# Side chains at the interface of a VraR minibinder

The binder covers a mostly helical surface of the response regulator protein VraR, from Actinomycetes, where nonpolar side chains lie beside a short loop and several charged groups.

Target sequence: MSAEASLAAGARTRPELLEGLTEREVEVLARVAVGEANAEIGVSLHLSTATARTYVSRLLHKLGARDRSQLVILDYESGLVSPGGAEPS

Starting binder, 65 residues: SPEDERLAAAIFAQILREAERDGPGSLADVRRLVEDAKERLSPAQRAVVDRKQERFVREYERRRQ

The predicted pose of the binder on its target:
């Protein structure tokens, strides 16, 4: 996506939050925001539930989040996902 | 705002899923997770989450009574 489009929408977003994350960690973070539990994340990314939990714990540490609900908020703050993208109307 | 409601719904859905993992989940776990989320929420987002939490607690207590 172009930097210009991100700038217009990203005036309230903090994409720098993603800079310290691996590609796999970004994938896990996005799935947390859409409500996937560790087992579901494991299926989607071909990981065990325990491995998915480890990725979530690493995200908590890297992003300074106390729990998964804060990860959801940080996910939205970073601009990685938009609100309601996974919800049916 | 519609965005605030969507974010709050996503947050509470995550909290519910986590509380259900260990069985019915304790009310204390749900309350703790909601309080953590509120640290990062606007007043409008908090109000939506509070309403969802109150509905969940009421239904949970009915089932466990």
């Amino acid at each position: 996506m172009s930097a210009e489009a991100s700038l217009a929408a990203g005036a309230r977003t903090r994409p720098e939050l993603l800079e310290g994350l691996t590609e796999r960690e970004v994938e896990v973070l996005a799935r947390v925001a859409v409500g996937e539990a560790n087992a579901e994340i494991g299926v989607s990314l071909h990981l065990s539930t325990a491995t998915a939990r480890t990725y979530v714990s690493r995200l908590l540490h890297k992003l300074g989040a106390r729990d998964r609900s804060q990860l959801v908020i940080l996910d939205y703050e970073s601009g990685l996902v938009s609100p309601g993208g996974a919800e049916p109307s | 705002s519609p965005e605030d409601e969507r974010l709050a719904a996503a947050i509470f859905a995550q909290i519910l899923r986590e509380a259900e993992r260990d069985g019915p989940g304790s009310l204390a776990d749900v309350r703790r997770l909601v309080e953590d989320a509120k640290e990062r929420l606007s007043p409008a987002q908090r109000a939506v989450v509070d309403r969802k939490q109150e509905r969940f607690v009421r239904e949970y207590e009915r089932r466990r009574q």

All structures and binding changes here are a model's predictions rather than experimental observations. Each candidate makes one or more swaps in the binder and is compared with the working design, the best one so far.

## Candidate 1

Problem: What does p.Arg21Asp do in helix 1?

Solution: Predicted affinity is higher, and this becomes the working design. Arg21 only grazes target Ala37 and Asn38, and Asp21 has no stable contact. Binder Gln14 and Arg17 gain contacts along target Gly35 to Ala37, while Arg6 and Asp36 lose some elsewhere. Negative charge may better suit the vicinity of target Arg68.

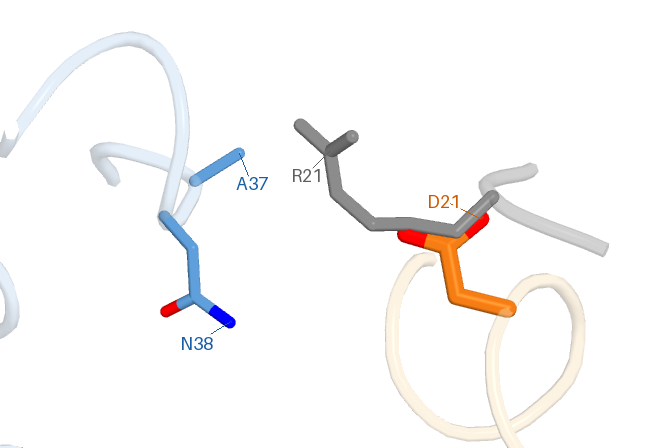
The p.Arg21Asp swap beside target Ala37 and Asn38, with the old side chain gray, the new one orange and target residues blue. Throughout, dashed lines are the polar contacts of just the one model drawn; the text goes by what most predictions agree on, which may be fewer bonds.

## Candidate 2

Problem: How does p.Leu33Gly + p.Leu41Ile, in helix 2 and the following loop, fare?

Solution: It scores below the working design, with no reliable pose. Binder Leu33 rests against target Asp67, and Leu41 against target Ile73. Glycine removes a side chain and may loosen the helix, while isoleucine changes the branching; either could matter.

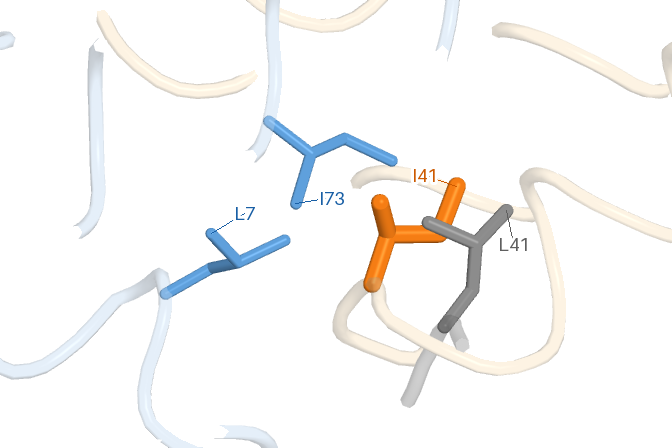
The p.Leu41Ile swap with target Leu7 and Ile73.

## Candidate 3

Problem: What follows from p.Leu7Asn in helix 1?

Solution: Computed binding goes down sharply. Binder Leu7 lies against target Tyr76, and with asparagine the model cannot place the binder confidently. A short polar amide is probably a poor cover for that aromatic ring.

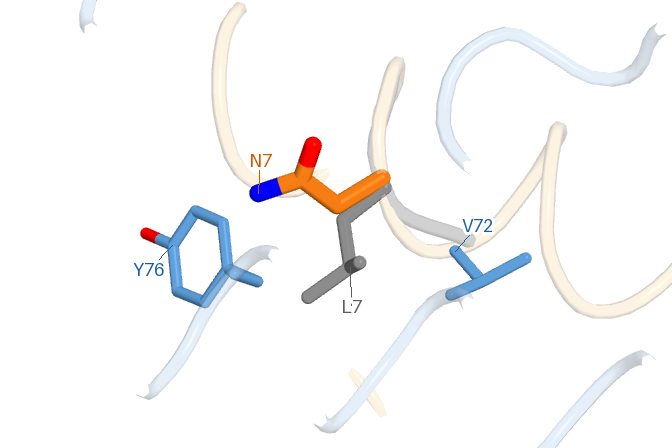
The p.Leu7Asn swap, overlaid on the earlier pose, with target Val72 and Tyr76.

## Candidate 4

Problem: What is the effect of p.Ala10Asp + p.Gln45Thr, in helices 1 and 3?

Solution: The pair is predicted to be deleterious, and the pose is uncertain. Binder Ala10 touches target Val34, whereas Gln45 only brushes target Tyr76. A charge against valine is a plausible cost, though the swaps are not separated.

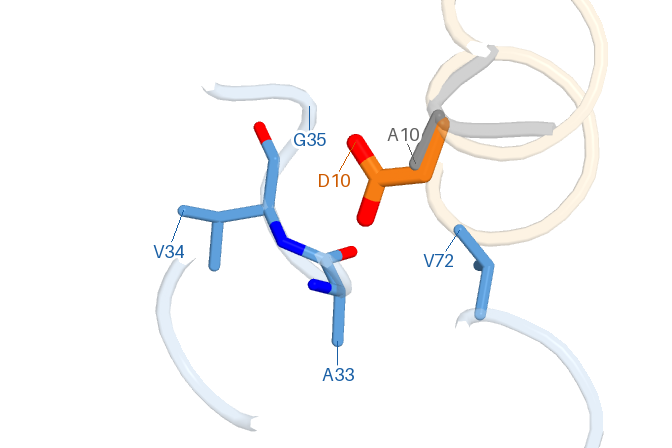
The p.Ala10Asp swap, overlaid on the earlier pose, with target Ala33, Val34, Gly35 and Val72.

## Candidate 5

Problem: How does p.Ala10Gly + p.Leu33Lys + p.Asp36Ser + p.Ala37Glu compare?

Solution: The modelled interaction gets much weaker, with no dependable pose. The swaps remove the binder's methyl against target Val34, its leucine against target Asp67 and its salt bridge to target Arg66. They may also crowd target Ser69, Gln70 and Ile73, which binder Ala37 just reaches.

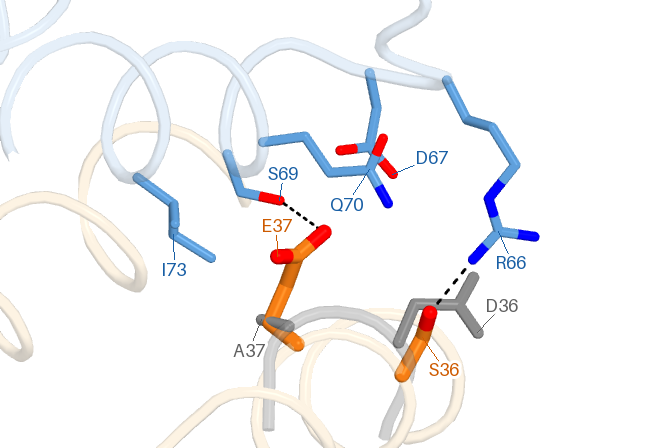
The p.Asp36Ser and p.Ala37Glu swaps with target Arg66, Asp67, Ser69, Gln70 and Ile73.

## Candidate 6

Problem: What happens with p.Leu7Asn + p.Gln14Leu + p.Arg17Tyr + p.Asp22Gly, all in helix 1?

Solution: Predicted affinity is far lower, and no pose is convincing. Binder Gln14 hydrogen-bonds to target Arg68 and the backbone of Val32 and Glu36, which a leucine side chain cannot do. Tyrosine cannot replace Arg17's salt bridge to target Glu40, and Asp22 has no lasting contact. Still, p.Leu7Asn alone could account for the result.

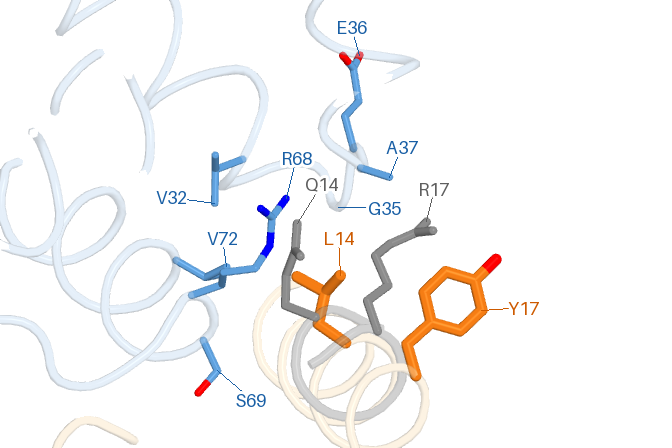
The p.Gln14Leu and p.Arg17Tyr swaps, overlaid on the earlier pose, near target Val32, Gly35, Glu36, Ala37 and Arg68.

## Candidate 7

Problem: What does p.Leu7Phe + p.Ala10Val + p.Ile11Val + p.Arg17Gln do along helix 1?

Solution: Computed binding goes up sharply, and all four swaps enter the working design. Binder Phe7 covers target Val72, Ile73 and Tyr76, where leucine reaches only Tyr76. Val10 adds target Val72 to its Val34 contact, and Val11 keeps target Val72 and Ile73. Gln17 gives up bonds to target Gly35 and Glu40 but lies against Ala37 and Arg68. Fuller nonpolar coverage probably helps, although no swap is isolated.

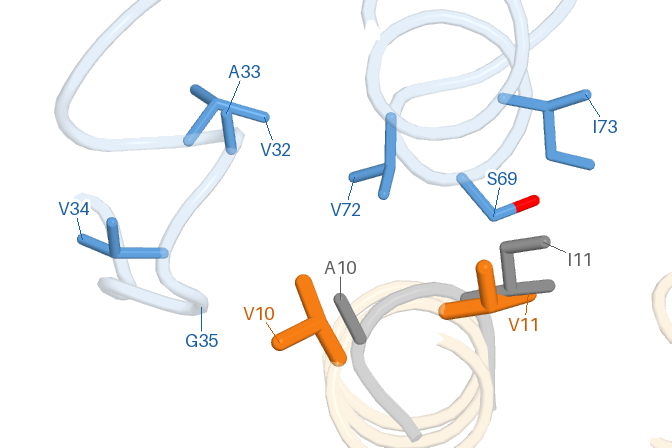
The p.Ala10Val and p.Ile11Val swaps near target Val34, Val72 and Ile73.

## Candidate 8

Problem: How does p.Gln17Arg + p.Asp21Thr + p.Ala37Asp + p.Leu41Ser fare?

Solution: It scores far below the working design and has no trustworthy pose. Binder Gln17 and Asp21 both lie near target Arg68, so making this stretch more positive may cause repulsion. Asp37 and Ser41 would also bring polar groups toward target Ile73, which Leu41 covers.

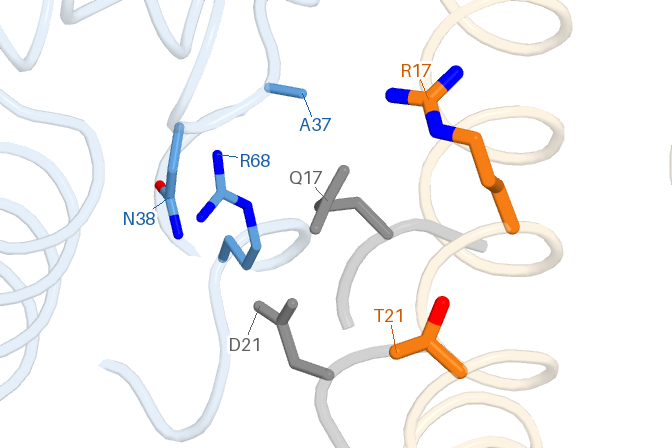
The p.Gln17Arg and p.Asp21Thr swaps, overlaid on the earlier pose, with target Ala37, Asn38 and Arg68.

## Candidate 9

Problem: What comes of p.Phe7Gln + p.Arg40Tyr, in helices 1 and 2?

Solution: The pair is predicted to be strongly deleterious. The binder sits differently, and neither new residue holds a contact. Gone are Phe7's nonpolar contacts and Arg40's contact with target Ile73 and salt bridge to Glu77, so both helices seem to lose a foothold.

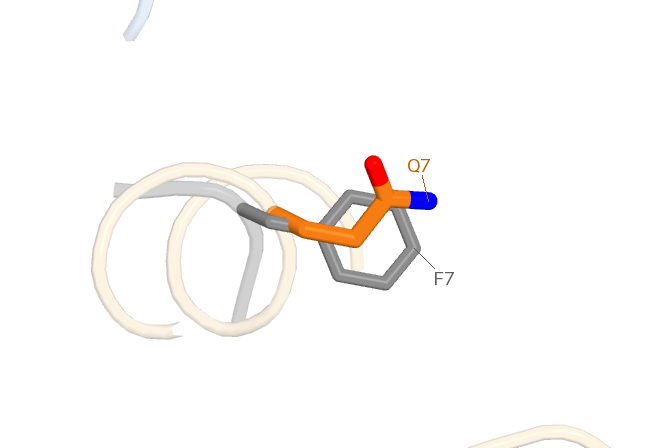
The p.Phe7Gln swap, with the old binder overlaid on the new pose and no target residue close enough to draw.

## Candidate 10

Problem: What does p.Glu3Leu + p.Gln17Phe + p.Ser42Arg change?

Solution: The modelled interaction gets much weaker. Yet binder Leu3 picks up target Pro83, and Phe17 adds target Glu36 to Ala37 and Arg68. Loop position 42 stays out of contact, while binder Gln14 loses its packing against target Gly35. These changes do not readily explain so large a drop.

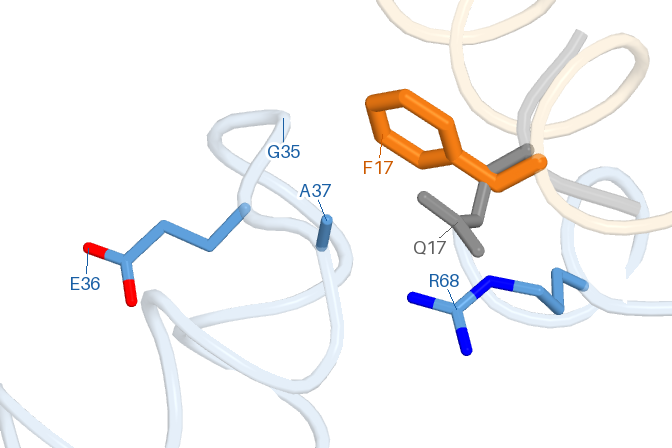
The p.Gln17Phe swap with target Gly35, Glu36, Ala37 and Arg68.

## Candidate 11

Problem: What is the effect of p.Arg40Thr in helix 2?

Solution: Predicted affinity is much lower. Threonine still touches target Ile73 but cannot make the salt bridge to Glu77. Binder Val11, Gln14 and Asp36 also lose contacts with target Ile73, Ser69 and Arg66, respectively. Arginine's reach and charge may help seat both helices.

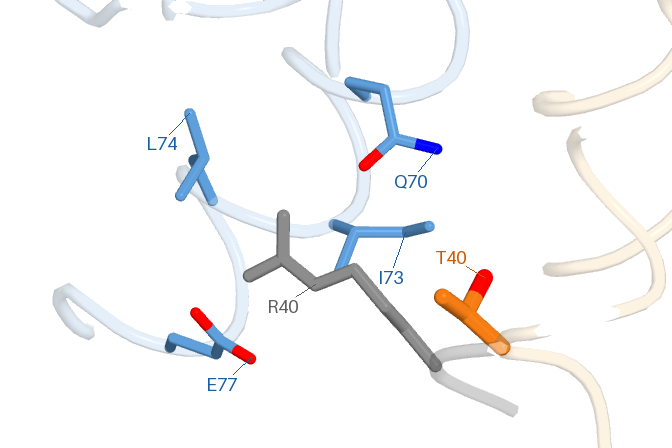
The p.Arg40Thr swap with target Gln70, Ile73, Leu74 and Glu77.

## Candidate 12

Problem: How does p.Phe7Leu + p.Glu18Arg + p.Asp36Arg compare?

Solution: Computed binding goes down steeply. The pose changes, and none of the new residues keeps a contact. Binder Glu18 sits against target Asp67 and Arg68, and Asp36 pairs with target Arg66, so both new arginines could meet like charges. Leucine also offers less surface than phenylalanine.

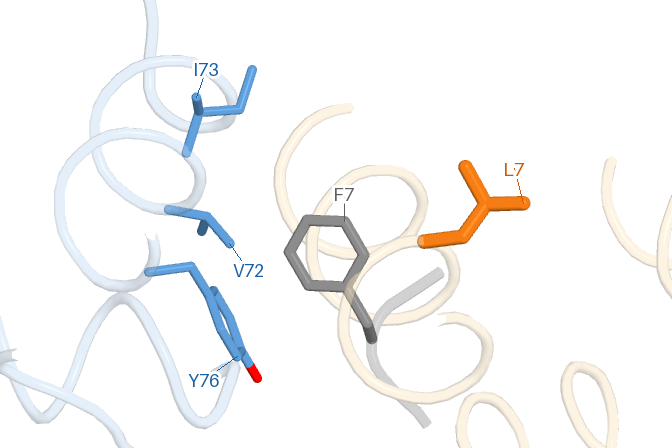
The p.Phe7Leu swap with target Val72, Ile73 and Tyr76.

## Candidate 13

Problem: What happens with p.Val10Ala + p.Leu33Ile + p.Asp36Tyr?

Solution: The set is predicted to be beneficial and joins the working design. Binder Tyr36 lies against target Arg66 and Gln70, giving up a salt bridge but removing a like charge near target Asp67, possibly a good trade. Ala10 keeps only target Val34, Ile33 just skims target Asp67 and Ser69, and Val11 loses target Ile73. Binder Ala13 gains target Gly35, and Gln17 hydrogen-bonds to the backbone of target Asn38. The credit cannot be divided.

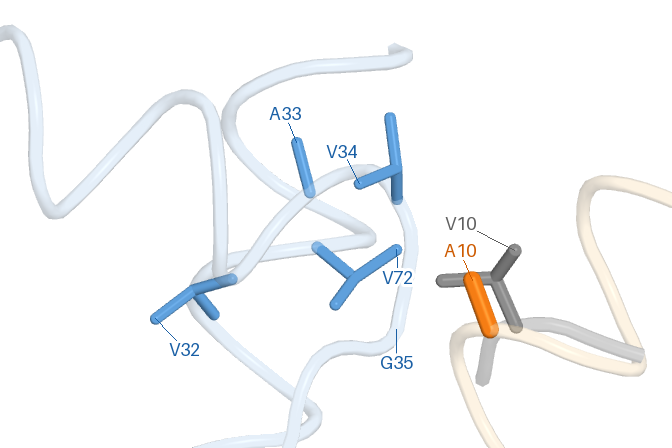
The p.Val10Ala swap with target Val32, Ala33, Val34, Gly35 and Val72.

## Candidate 14

Problem: What follows from p.Phe7Asn + p.Gln17Phe + p.Tyr36Arg + p.Arg40Pro?

Solution: Predicted affinity is far lower, and the binder has no settled placement. The swaps remove Phe7's ring and Gln17's amide and would put a positive charge beside target Arg66. Proline probably distorts helix 2, besides removing Arg40's bonds to target Gln70 and Glu77.

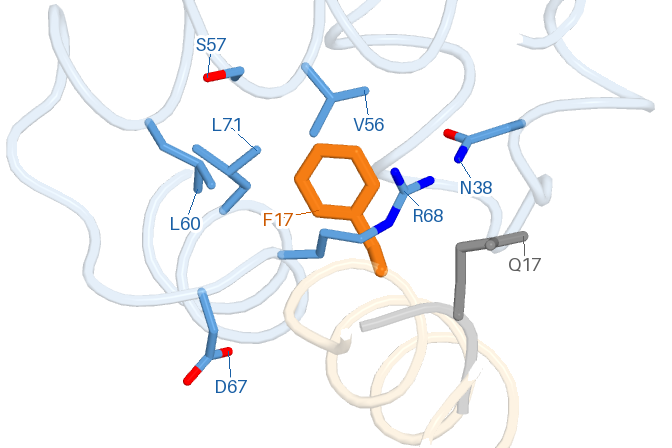
The p.Gln17Phe swap, overlaid on the earlier pose, near target Asn38, Asp67 and Arg68.

## Candidate 15

Problem: How does p.Phe7Met + p.Ala10Gln + p.Glu18His + p.Leu41Ile fare?

Solution: It scores far below the working design, without a credible pose. Methionine lacks Phe7's flat ring, glutamine may crowd target Val34, and histidine removes the negative charge beside target Arg68. Isoleucine reshapes the contact with target Ile73. Any of these could contribute.

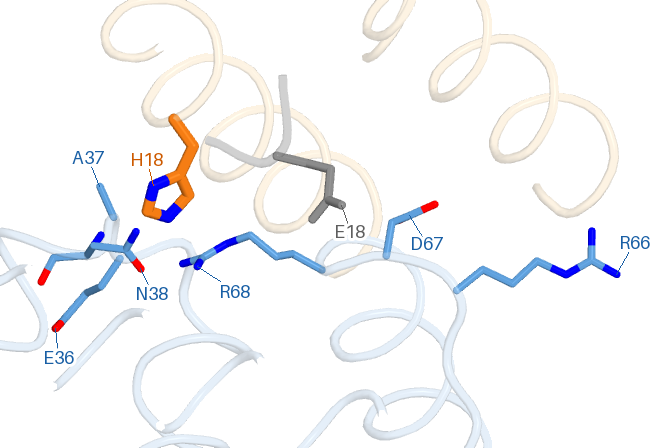
The p.Glu18His swap, overlaid on the earlier pose, near target Asn38, Asp67 and Arg68.

## Candidate 16

Problem: What does p.Pro24Gly + p.Glu54Ala do, in a loop and helix 3?

Solution: The modelled interaction gets stronger, and both swaps are carried forward. Neither position has a stable target contact before or after, so the contacts offer no explanation. An effect on the binder's own fold is possible.

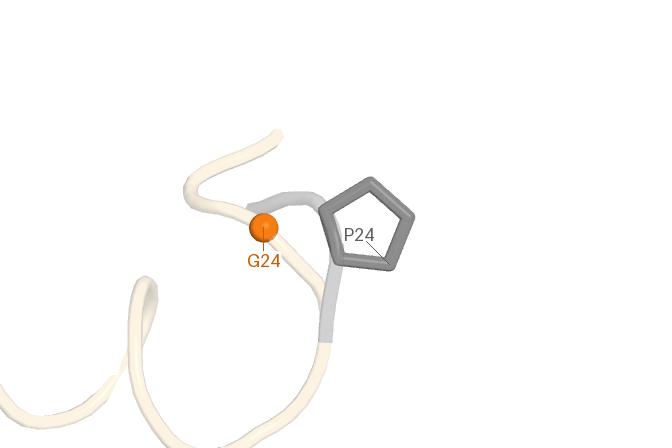
The p.Pro24Gly swap, with no target residue close enough to draw.

## Candidate 17

Problem: What comes of p.Arg32Lys + p.Arg40Trp in helix 2?

Solution: Computed binding goes down sharply. Position 32 stays off the target, and Trp40 touches target Ile73 as arginine does. However, binder Asp21, Tyr36 and Leu41 lose contacts with target Asn38, Gln70 and Ile73, respectively. As with threonine, touching Ile73 seems insufficient without arginine's shape or charge.

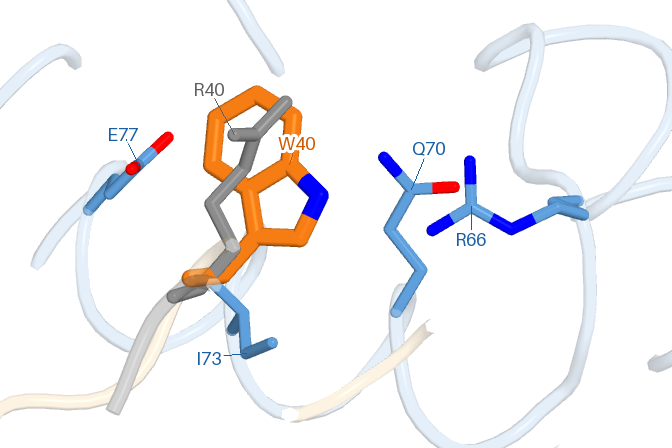
The p.Arg40Trp swap with target Arg66, Gln70, Ile73 and Glu77.

## Candidate 18

Problem: How does p.Phe7Val + p.Glu18Lys + p.Tyr36Arg compare?

Solution: The combination is predicted to be strongly deleterious, and the pose is unresolved. Valine is probably too short to span target Val72, Ile73 and Tyr76. Binder Lys18 and Arg36 would bring positive charges toward target Arg68 and Arg66.

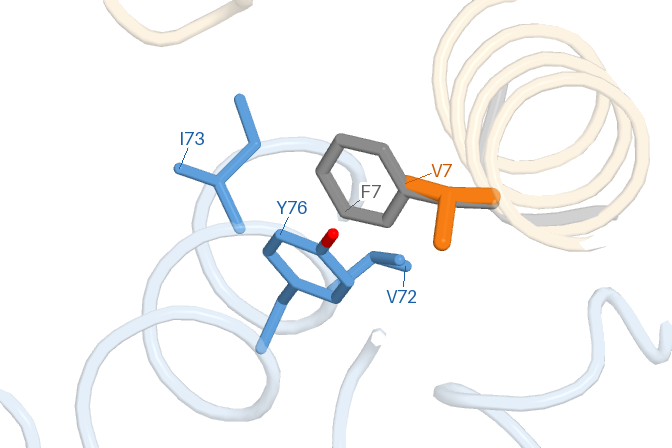
The p.Phe7Val swap, overlaid on the earlier pose, with target Val72, Ile73 and Tyr76.

## Candidate 19

Problem: What is the effect of p.Phe7Tyr in helix 1?

Solution: Predicted affinity is much lower. The ring still meets target Val72, Ile73 and Tyr76, but binder Gln17 loses target Asn38 and Leu41 loses target Ile73. The added hydroxyl may fit this nonpolar patch poorly and shift the binder.

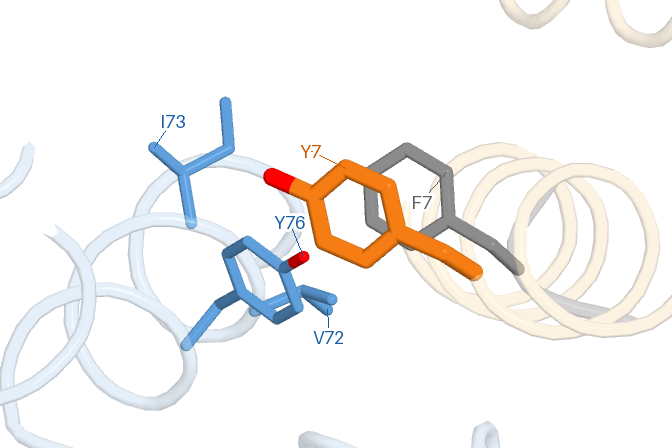
The p.Phe7Tyr swap with target Val72, Ile73 and Tyr76.

## What the target wants

The best design is candidate 16, which combines the swaps of candidates 1, 7, 13 and 16. It has a confidently modelled interface and far higher predicted affinity than the start.

Final binder: SPEDERFAAAVFAQILQEAEDDGGGSLADVRRIVEYAKERLSPAQRAVVDRKQARFVREYERRRQ

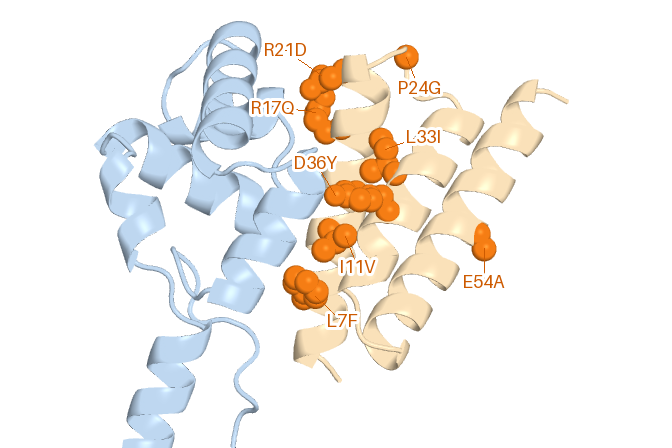
The final complex, with the target pale blue, the binder pale orange and side chains that differ from the start as orange spheres.

The predictions favor phenylalanine at binder position 7, over target Val72, Ile73 and Tyr76, with small nonpolar residues at 10 and 11 and leucine at 41. Further along helix 1, they favor glutamines at 14 and 17 that hydrogen-bond to the target backbone. Acidic residues suit 18 and 21: Glu18 lies against target Arg68, and Asp21 ends up salt-bridged to target Arg53 and Arg68. On helix 2, they favor tyrosine at 36, against target Arg66 and Gln70, and arginine at 40, although its salt bridge to target Glu77 is absent from the final model.

The clearest things to avoid, each tested alone, are asparagine or tyrosine at 7 and threonine at 40. Positive charge at 18 or 36 and bulky polar or charged residues at 10 also look unfavorable, though that evidence comes only from combined swaps.